Side-chain chemistry of a nanobody against a Lactobacillales antitoxin

A binder at this site has to cover exposed hydrophobic side chains while accommodating the carboxylates scattered among them. The surface is mostly helical and belongs to the antitoxin component of a Lactobacillales toxin-antitoxin system. All structures and outcomes here come from computation, and none has been measured.

Target sequence: MVNFKEELMELLVDLLGILSEHKQRHNVNYFIETLKNMIAIIQNIENLEIPNECIEQLRKMYKSMFFPRDGLSDFYILDSDATYMTKCNTQFSSLLNRIDALLEE

Starting nanobody: QVQLQESGGGLVQAGGSLRLSCAASGSTFRIVYMGWYRQAPGKEREQVAGINSRGITNYADSVKGRFTISRDNDTVYLQMNSLKPEDTAVYYCAADVIILNPNAEFEEYWGQGTQVTVSS

Predicted complex (target, then binder):
Amino acid sequence: MVNFKEELMELLVDLLGILSEHKQRHNVNYFIETLKNMIAIIQNIENLEIPNECIEQLRKMYKSMFFPRDGLSDFYILDSDATYMTKCNTQFSSLLNRIDALLEE
Amino acid sequence: QVQLQESGGGLVQAGGSLRLSCAASGSTFRIVYMGWYRQAPGKEREQVAGINSRGITNYADSVKGRFTISRDNDTVYLQMNSLKPEDTAVYYCAADVIILNPNAEFEEYWGQGTQVTVSS
Repeated sequence: MVNFKEELMELLVDLLGILSEHKQRHNVNYFIETLKNMIAIIQNIENLEIPNECIEQLRKMYKSMFFPRDGLSDFYILDSDATYMTKCNTQFSSLLNRIDALLEE
Repeated sequence: QVQLQESGGGLVQAGGSLRLSCAASGSTFRIVYMGWYRQAPGKEREQVAGINSRGITNYADSVKGRFTISRDNDTVYLQMNSLKPEDTAVYYCAADVIILNPNAEFEEYWGQGTQVTVSS
């Protein structure tokens, strides 16, 4: 059974991986470093639950990546296979929405 | 560190089938993408198929409809049907991973390769 801490960790690692894999057309350095820091925070929590203070910190860090024009919501995966590209970008958006939902409640 | 172990290669007649496996093992890691690549003698290595962490797949045009990639945890399979002599090559698996110990880092690993030979 996947708990909140484990699910959040999995989603953040997935996002880090996608950005690392598809970084050719974007400056993703801020996103990658922020995600590494968020992952490190979660890795250092000894309890099964994430303290509310840490959730607030993680939420602020996550939202800091959504600045205008070049923020995370403007990231787009490019591929010569249009069907593959569409599927990848749909899953990317779903991933962002799920992380937001977890950090809000 | 991660190790990739391929298996399932061999000799098969044209029109036959083979199933390749690639098992990843090692330190705490998360697979971002796994792919199968092949290299025939005198040719450049080419991507055959891939699968990402969310299960989305892609294929080279030359194998579309004949090959199927699938994943079960940290093992990736390539089901190769309707094999042709042109499919003869060394097949490699490769994985892009996030290593989680001590800090999350993106790394790429390759298997040693397995020979597939399709006789006419």

Numbering is sequential along each chain and follows no antibody scheme. In the starting model, the binder's CDR1 lies near target V13 and D14, CDR2 meets the helix carrying target Y84, and CDR3 stretches across target L16, E21 and I39. Each variant edits the running best, initially the starting nanobody, and is compared with it. Edits carry forward only where stated.

R30Y+D96F replaces an arginine that touches target V13 and forms a salt bridge with target D14, plus an aspartate beside target E21. With these edits introduced, predicted affinity falls. Binder Y30 still meets target V13 but lacks the bridge, binder F96 finds no steady partner, and binder L100 loses its backbone hydrogen bond to target Q43. These losses may outweigh any relief of repulsion between the acids.

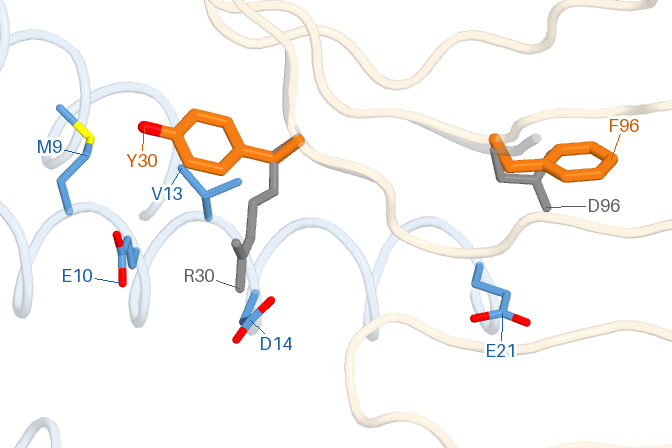
R30Y+D96F near target V13, D14 and E21, with old side chains gray, new ones orange and target residues blue. These views use one predicted model apiece and draw its polar contacts as dashes; only those that persist from model to model count as bonds in the text.

D96E+F106D lengthens the acid beside target E21 and replaces the phenylalanine resting on target S20 and E21. Due to this pair, the predicted interaction is severely undermined, and the binder cannot be placed reliably. A plausible cause is trading a ring for another carboxylate near a target glutamate.

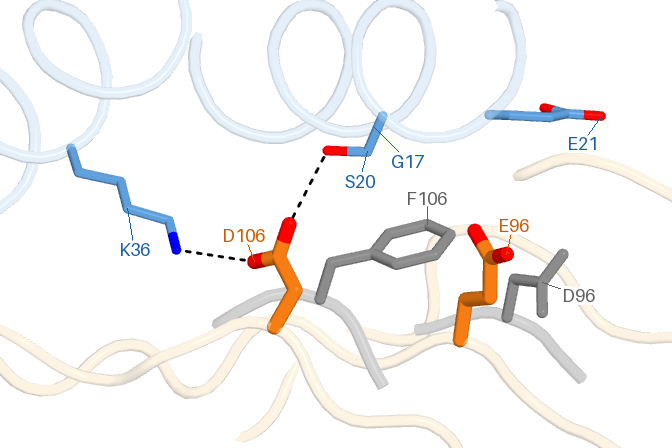
D96E+F106D with target G17, S20, E21 and K36.

R54Q+N58R removes an arginine that pairs with target D14 and touches target Q91, and puts one in place of an asparagine against target Y84. In a word, the prediction is better, and this becomes the running best. Binder R58 keeps the tyrosine contact and adds a salt bridge to target D79, while binder Q54 only grazes the surface. The new bridge may more than repay those lost from binder R54 and, at target D81, from binder K64.

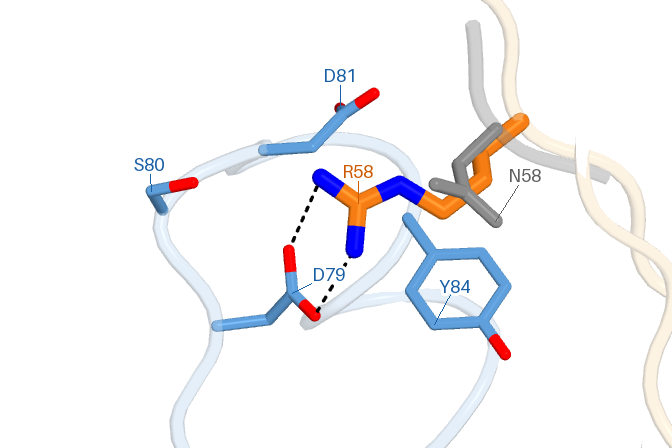
N58R with target D79, S80, D81 and Y84.

S53Y+L100Y puts tyrosines in place of a serine skimming target D14 and a leucine now against target V13. For this variant, the predicted strength of binding shrinks. Binder Y53 gains contact with target D14, I18 and Q91, hydrogen bonding to the glutamine, and binder Y100 still meets target V13. Binder Y33 and I56 lose some packing, but the contacts do not clearly explain the decline.

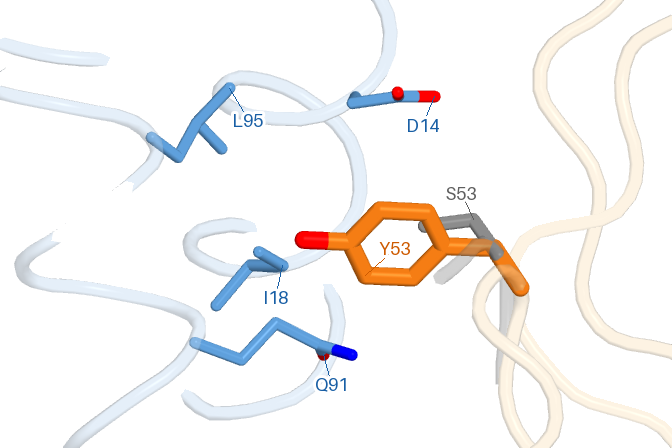
S53Y with target D14, I18, Q91 and L95.

F29Y+N101T changes two residues with no steady hold on the target. Were the binder to take on these edits, the expected result would be essentially no change in binding. Neither replacement engages the target, which probably explains the tolerance.

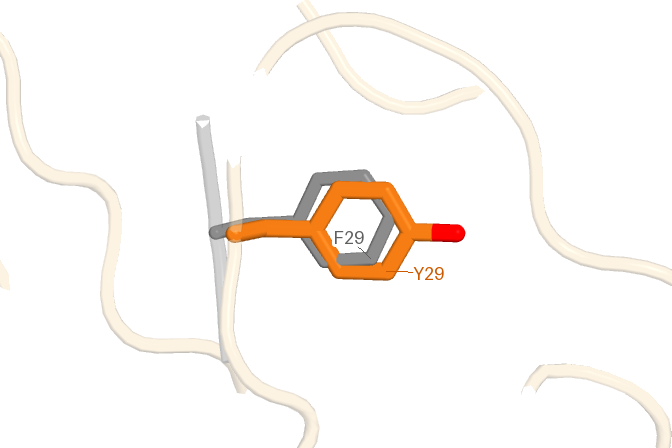
F29Y, with no target residue close enough to be drawn.

Q54N+Y59L alters a glutamine brushing target Q91 and L95 and a tyrosine brushing target D81. With both introduced, predicted affinity holds steady. Binder N54 settles against target Q91, and binder L59 remains marginal. Both positions seem to contribute little here.

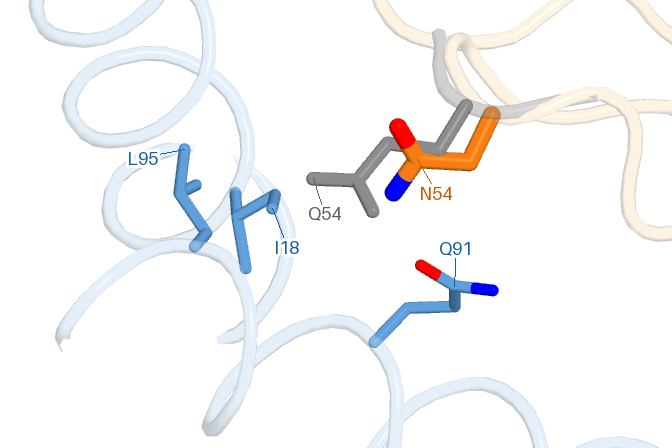
Q54N with target I18, Q91 and L95.

L100I+A104S edits the CDR3 residues lying against target V13 and I39, respectively. Under these edits, the modelled interaction is largely undisturbed. Both replacements make only glancing contact, while binder Q54 gains a hydrogen bond to target D14. Either the original packing matters little or the new bond compensates.

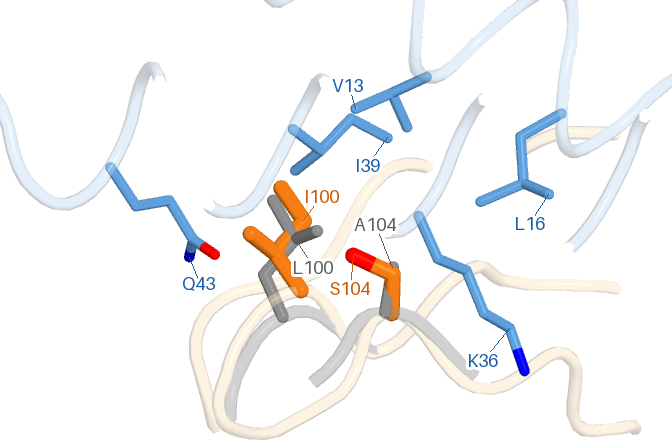
L100I+A104S with target V13, L16, K36, I39 and Q43.

I56Q+F106T replaces an isoleucine nestled among target Y84, K87, C88 and Q91, along with the ring over target S20 and E21. Summed up briefly, the prediction is far worse. Binder Q56 retains target Y84 and K87, binder T106 reaches only target S20, and binder I98 and L100 also lose contacts. Removing the ring may loosen CDR3, though the two edits are not separated.

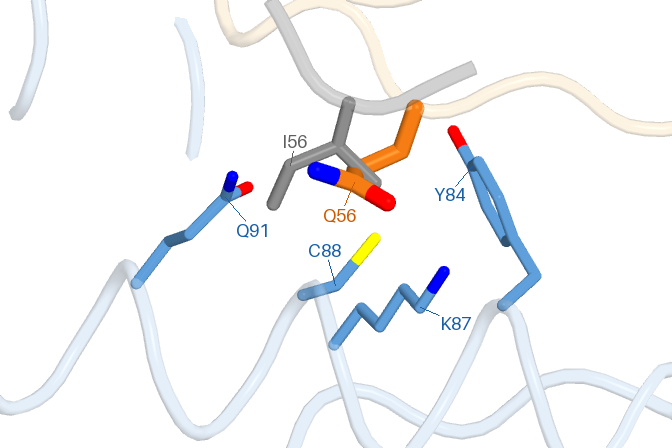
I56Q with target Y84, K87, C88 and Q91.

R30G+Y33V+F106I changes the arginine contacting target E10, V13 and D14, a tyrosine against target E21, and the ring over target S20 and E21. For this variant, computed binding strength shrinks sharply. The salt bridge to target D14 disappears, binder V33 hardly reaches target E21, and binder I106 lies against target L16 and S20. Losing a charge pair and aromatic cover together is a likely cause.

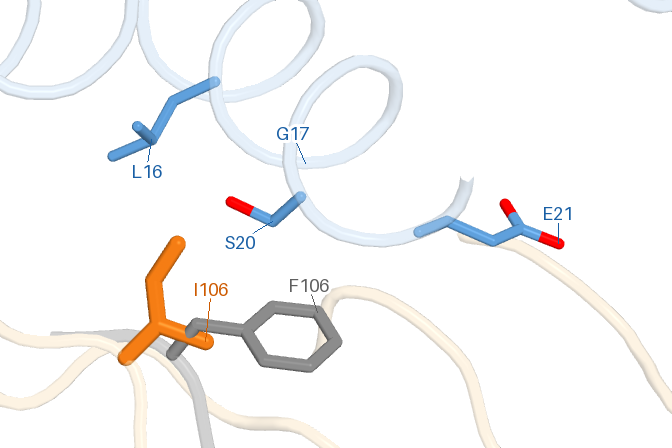
F106I with target L16, G17, S20 and E21.

Q54R+I98F+P102N changes an isoleucine seated on target V13, L16 and G17, plus a glutamine grazing target Q91 and L95 and a proline grazing target Q43. Were the binder to adopt all three, the result would be a large predicted loss of binding. No trustworthy arrangement of the complex emerges. Phenylalanine may fit poorly in the isoleucine's place, and losing proline may make the loop more flexible.

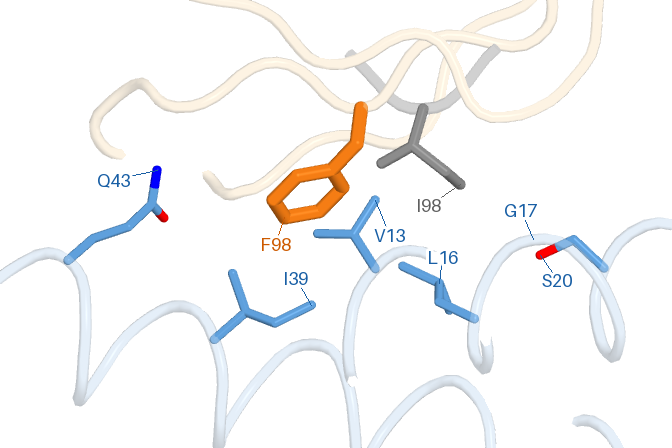
I98F with target V13, L16, G17 and S20.

I56V+Y59L trims the isoleucine among target Y84, K87, C88 and Q91 and replaces the tyrosine near target D81. With these edits introduced, predicted affinity stays about level. Binder V56 gives up only target C88, and binder L59 has no lasting contact. Reaching the cysteine appears dispensable.

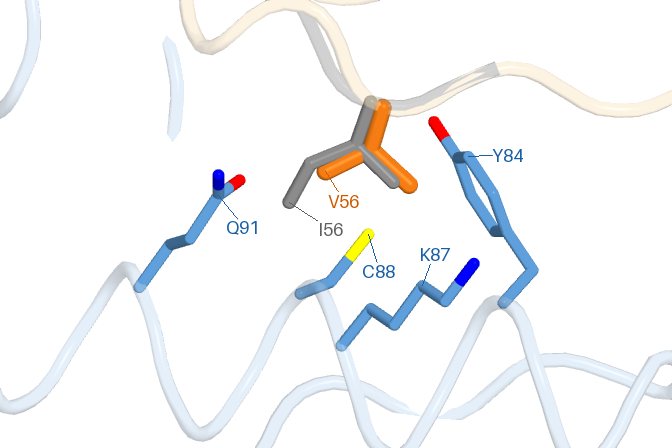
I56V with target Y84, K87, C88 and Q91.

Y59F+I98L removes the hydroxyl from the tyrosine near target D81 and moves the branch point of the side chain on target V13, L16 and G17. Due to these edits, the predicted interaction is undermined. Binder F59 stays peripheral, but binder L98 misses target G17, and binder A104 and E105 lose their links to target I39 and K36. Glycine leaves a shallow hollow on a helix, and isoleucine may fill this one in a way that positions the rest of CDR3.

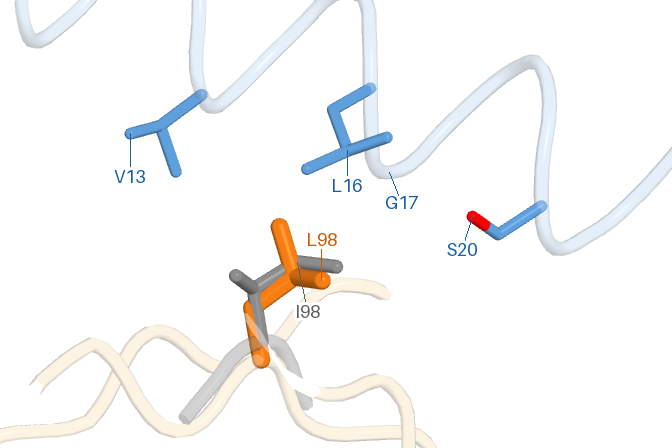
I98L with target V13, L16, G17 and S20.

N52F+R58T enlarges an asparagine just within reach of target Y84 and C88 and removes the arginine paired with target D79. In short, the prediction is much worse. The model settles on no dependable placement, so new contacts cannot be read. Loss of the positive charge and crowding by the ring are both possible causes.

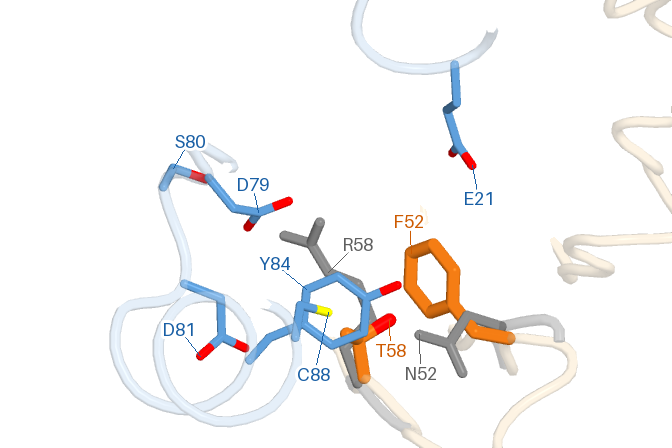
N52F+R58T laid onto the earlier design's pose, with target E21, D79, Y84 and C88.

I56E+D96H+F106Y changes the isoleucine among target Y84, K87, C88 and Q91, the acid near target E21, and the ring over target S20 and E21. For this variant, predicted binding strength grows, and it becomes the running best. Binder H96 and Y106 both hydrogen bond to target E21, binder E56 stays against target Y84 and K87, and binder N52 gains a hydrogen bond to target Q91. Giving the target glutamate donors in place of a like charge probably helps, although no edit is tested alone.

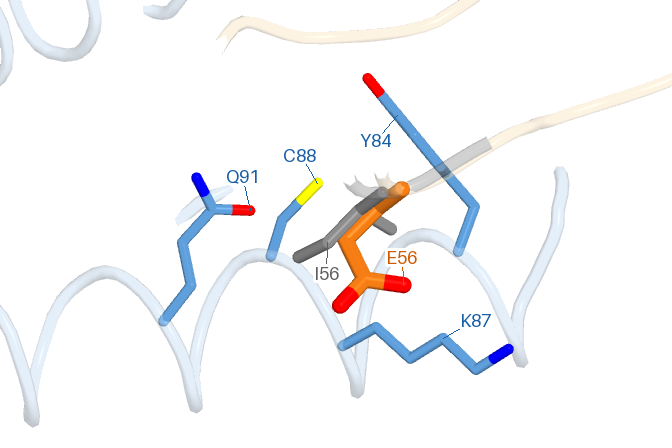
I56E with target Y84, K87, C88 and Q91.

R58Y+Y106G replaces the arginine contacting target D79 and Y84 and the tyrosine bonded to target E21. Were the binder to take on this pair, the expected result would be a severe loss of binding. Its position on the target becomes uncertain, plausibly because CDR2 loses a charge pair just as CDR3 loses a ring and its hydrogen bond.

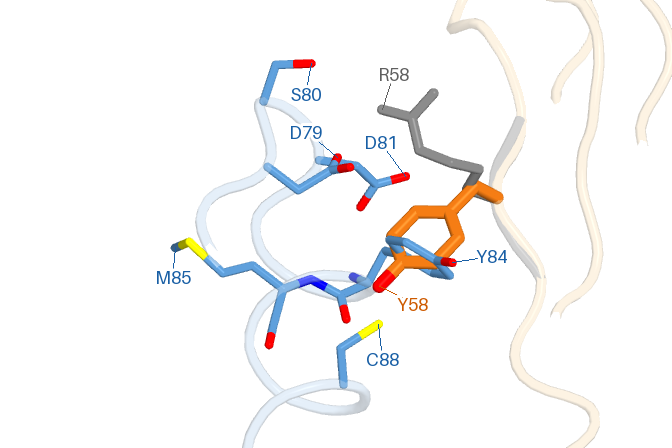
R58Y laid onto the earlier design's pose, with target D79, S80, D81 and Y84.

I98L+Y106L puts leucines in place of the isoleucine on target V13, L16 and G17 and the tyrosine on target S20 and E21. With both introduced, predicted affinity falls steeply. Binder L98 keeps only target L16. Binder L106 touches the same residues as before but cannot hydrogen bond through its side chain, and binder L100 loses its backbone bond to target Q43. Hydrophobicity alone seems insufficient for this part of the site.

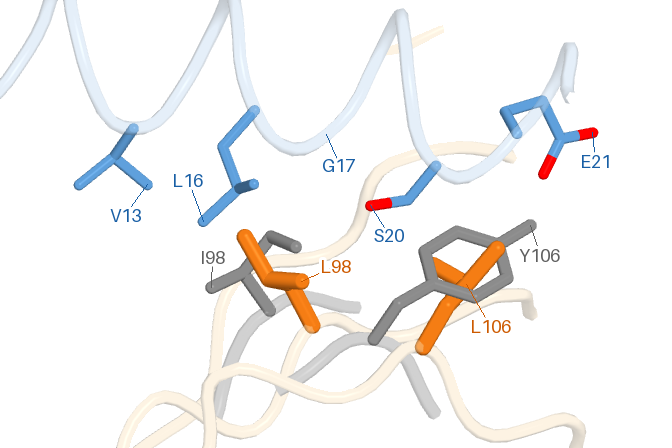
I98L+Y106L with target V13, L16, G17, S20 and E21.

E56L+R58K exchanges the glutamate against target Y84 and K87 and the arginine paired with target D79. After these edits, the computed interaction is essentially undisturbed. Binder L56 adds contact with target C88 and Q91, and binder K58 preserves the salt bridge. This suggests that either cation serves at binder position 58, while position 56 accepts quite different chemistries.

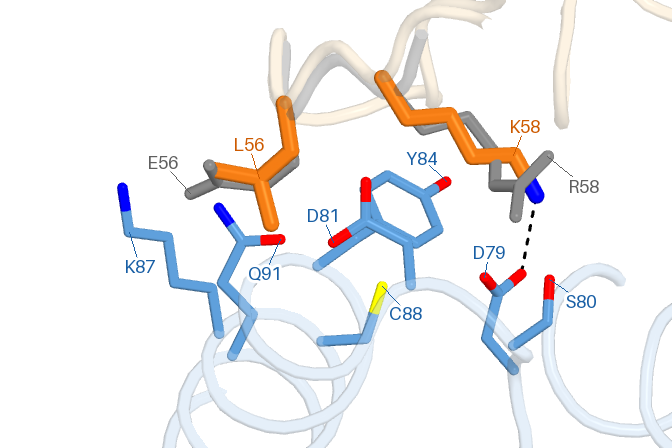
E56L+R58K with target D79, Y84, K87, C88 and Q91.

Y33W+T57P changes a tyrosine now only brushing target E21 and Y84 and a threonine skimming target Y84. In a word, the prediction is better, and both edits join the running best. Neither new residue makes much contact, but binder R58 lies more snugly against target D79 and binder K64 regains its salt bridge to target D81. The benefit may be indirect, perhaps through proline restraining CDR2 or tryptophan supporting neighbouring side chains.

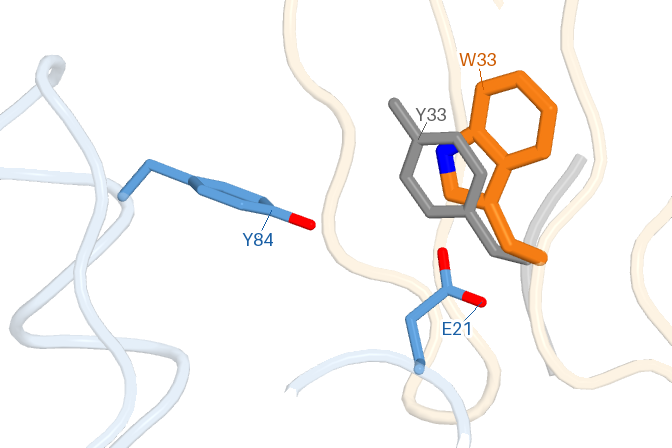
Y33W with target E21 and Y84.

R30D+L100V+P102L reverses the charge paired with target D14, shortens the leucine that touches target V13 and bonds through its backbone to target Q43, and replaces a proline near that glutamine. For this variant, predicted binding strength shrinks greatly. The binder sits differently, with its D30 unengaged and its V100 and L102 only skimming the region of target S73. Repulsion from target E10 and D14 may help displace it.

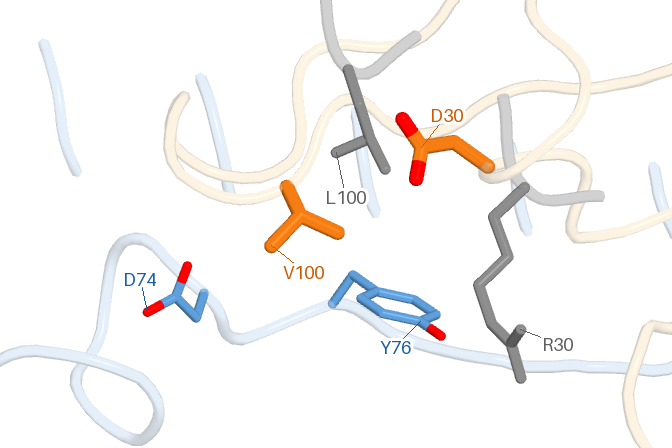
R30D+L100V with target D74 and Y76, the old binder laid onto the new pose.

The overall best design carries Y33W+R54Q+I56E+T57P+N58R+D96H+F106Y. It is predicted to bind far better than the starting nanobody, and its interface is modelled with confidence.

Final nanobody: QVQLQESGGGLVQAGGSLRLSCAASGSTFRIVWMGWYRQAPGKEREQVAGINSQGEPRYADSVKGRFTISRDNDTVYLQMNSLKPEDTAVYYCAAHVIILNPNAEYEEYWGQGTQVTVSS

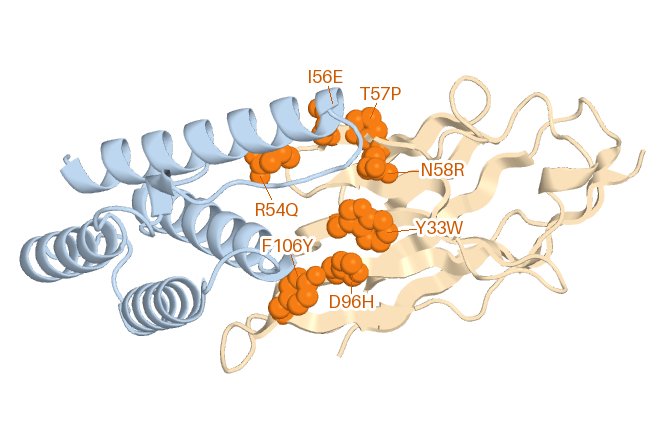
The whole final complex, with the target pale blue, the binder pale orange and side chains that differ from the start as orange spheres.

The predictions favor a binder that answers the target's acids with cations or hydrogen-bond donors. That means arginine at binder position 30 for target D14, arginine or lysine at binder position 58 for target D79, and binder H96 and Y106 for target E21. Shape also appears to matter: every variant that gives up binder I98, over target V13, L16 and G17, or the aromatic ring at binder position 106 is predicted to bind less well. Salt bridges from binder K64 to target D81 and from binder E105 to target K36 accompany this core, and binder W33 and P57 are favored as a pair.

Binder position 56 is more permissive, accepting isoleucine, valine, leucine or glutamate, the last pairing with target K87 in the final model. Because edits always come in groups, these individual roles remain inferences. Taken together, the predictions argue against removing the cations at binder positions 30 and 58, placing acids opposite target D14 or E21, reshaping binder I98, or replacing the ring at binder position 106 with a non-aromatic side chain.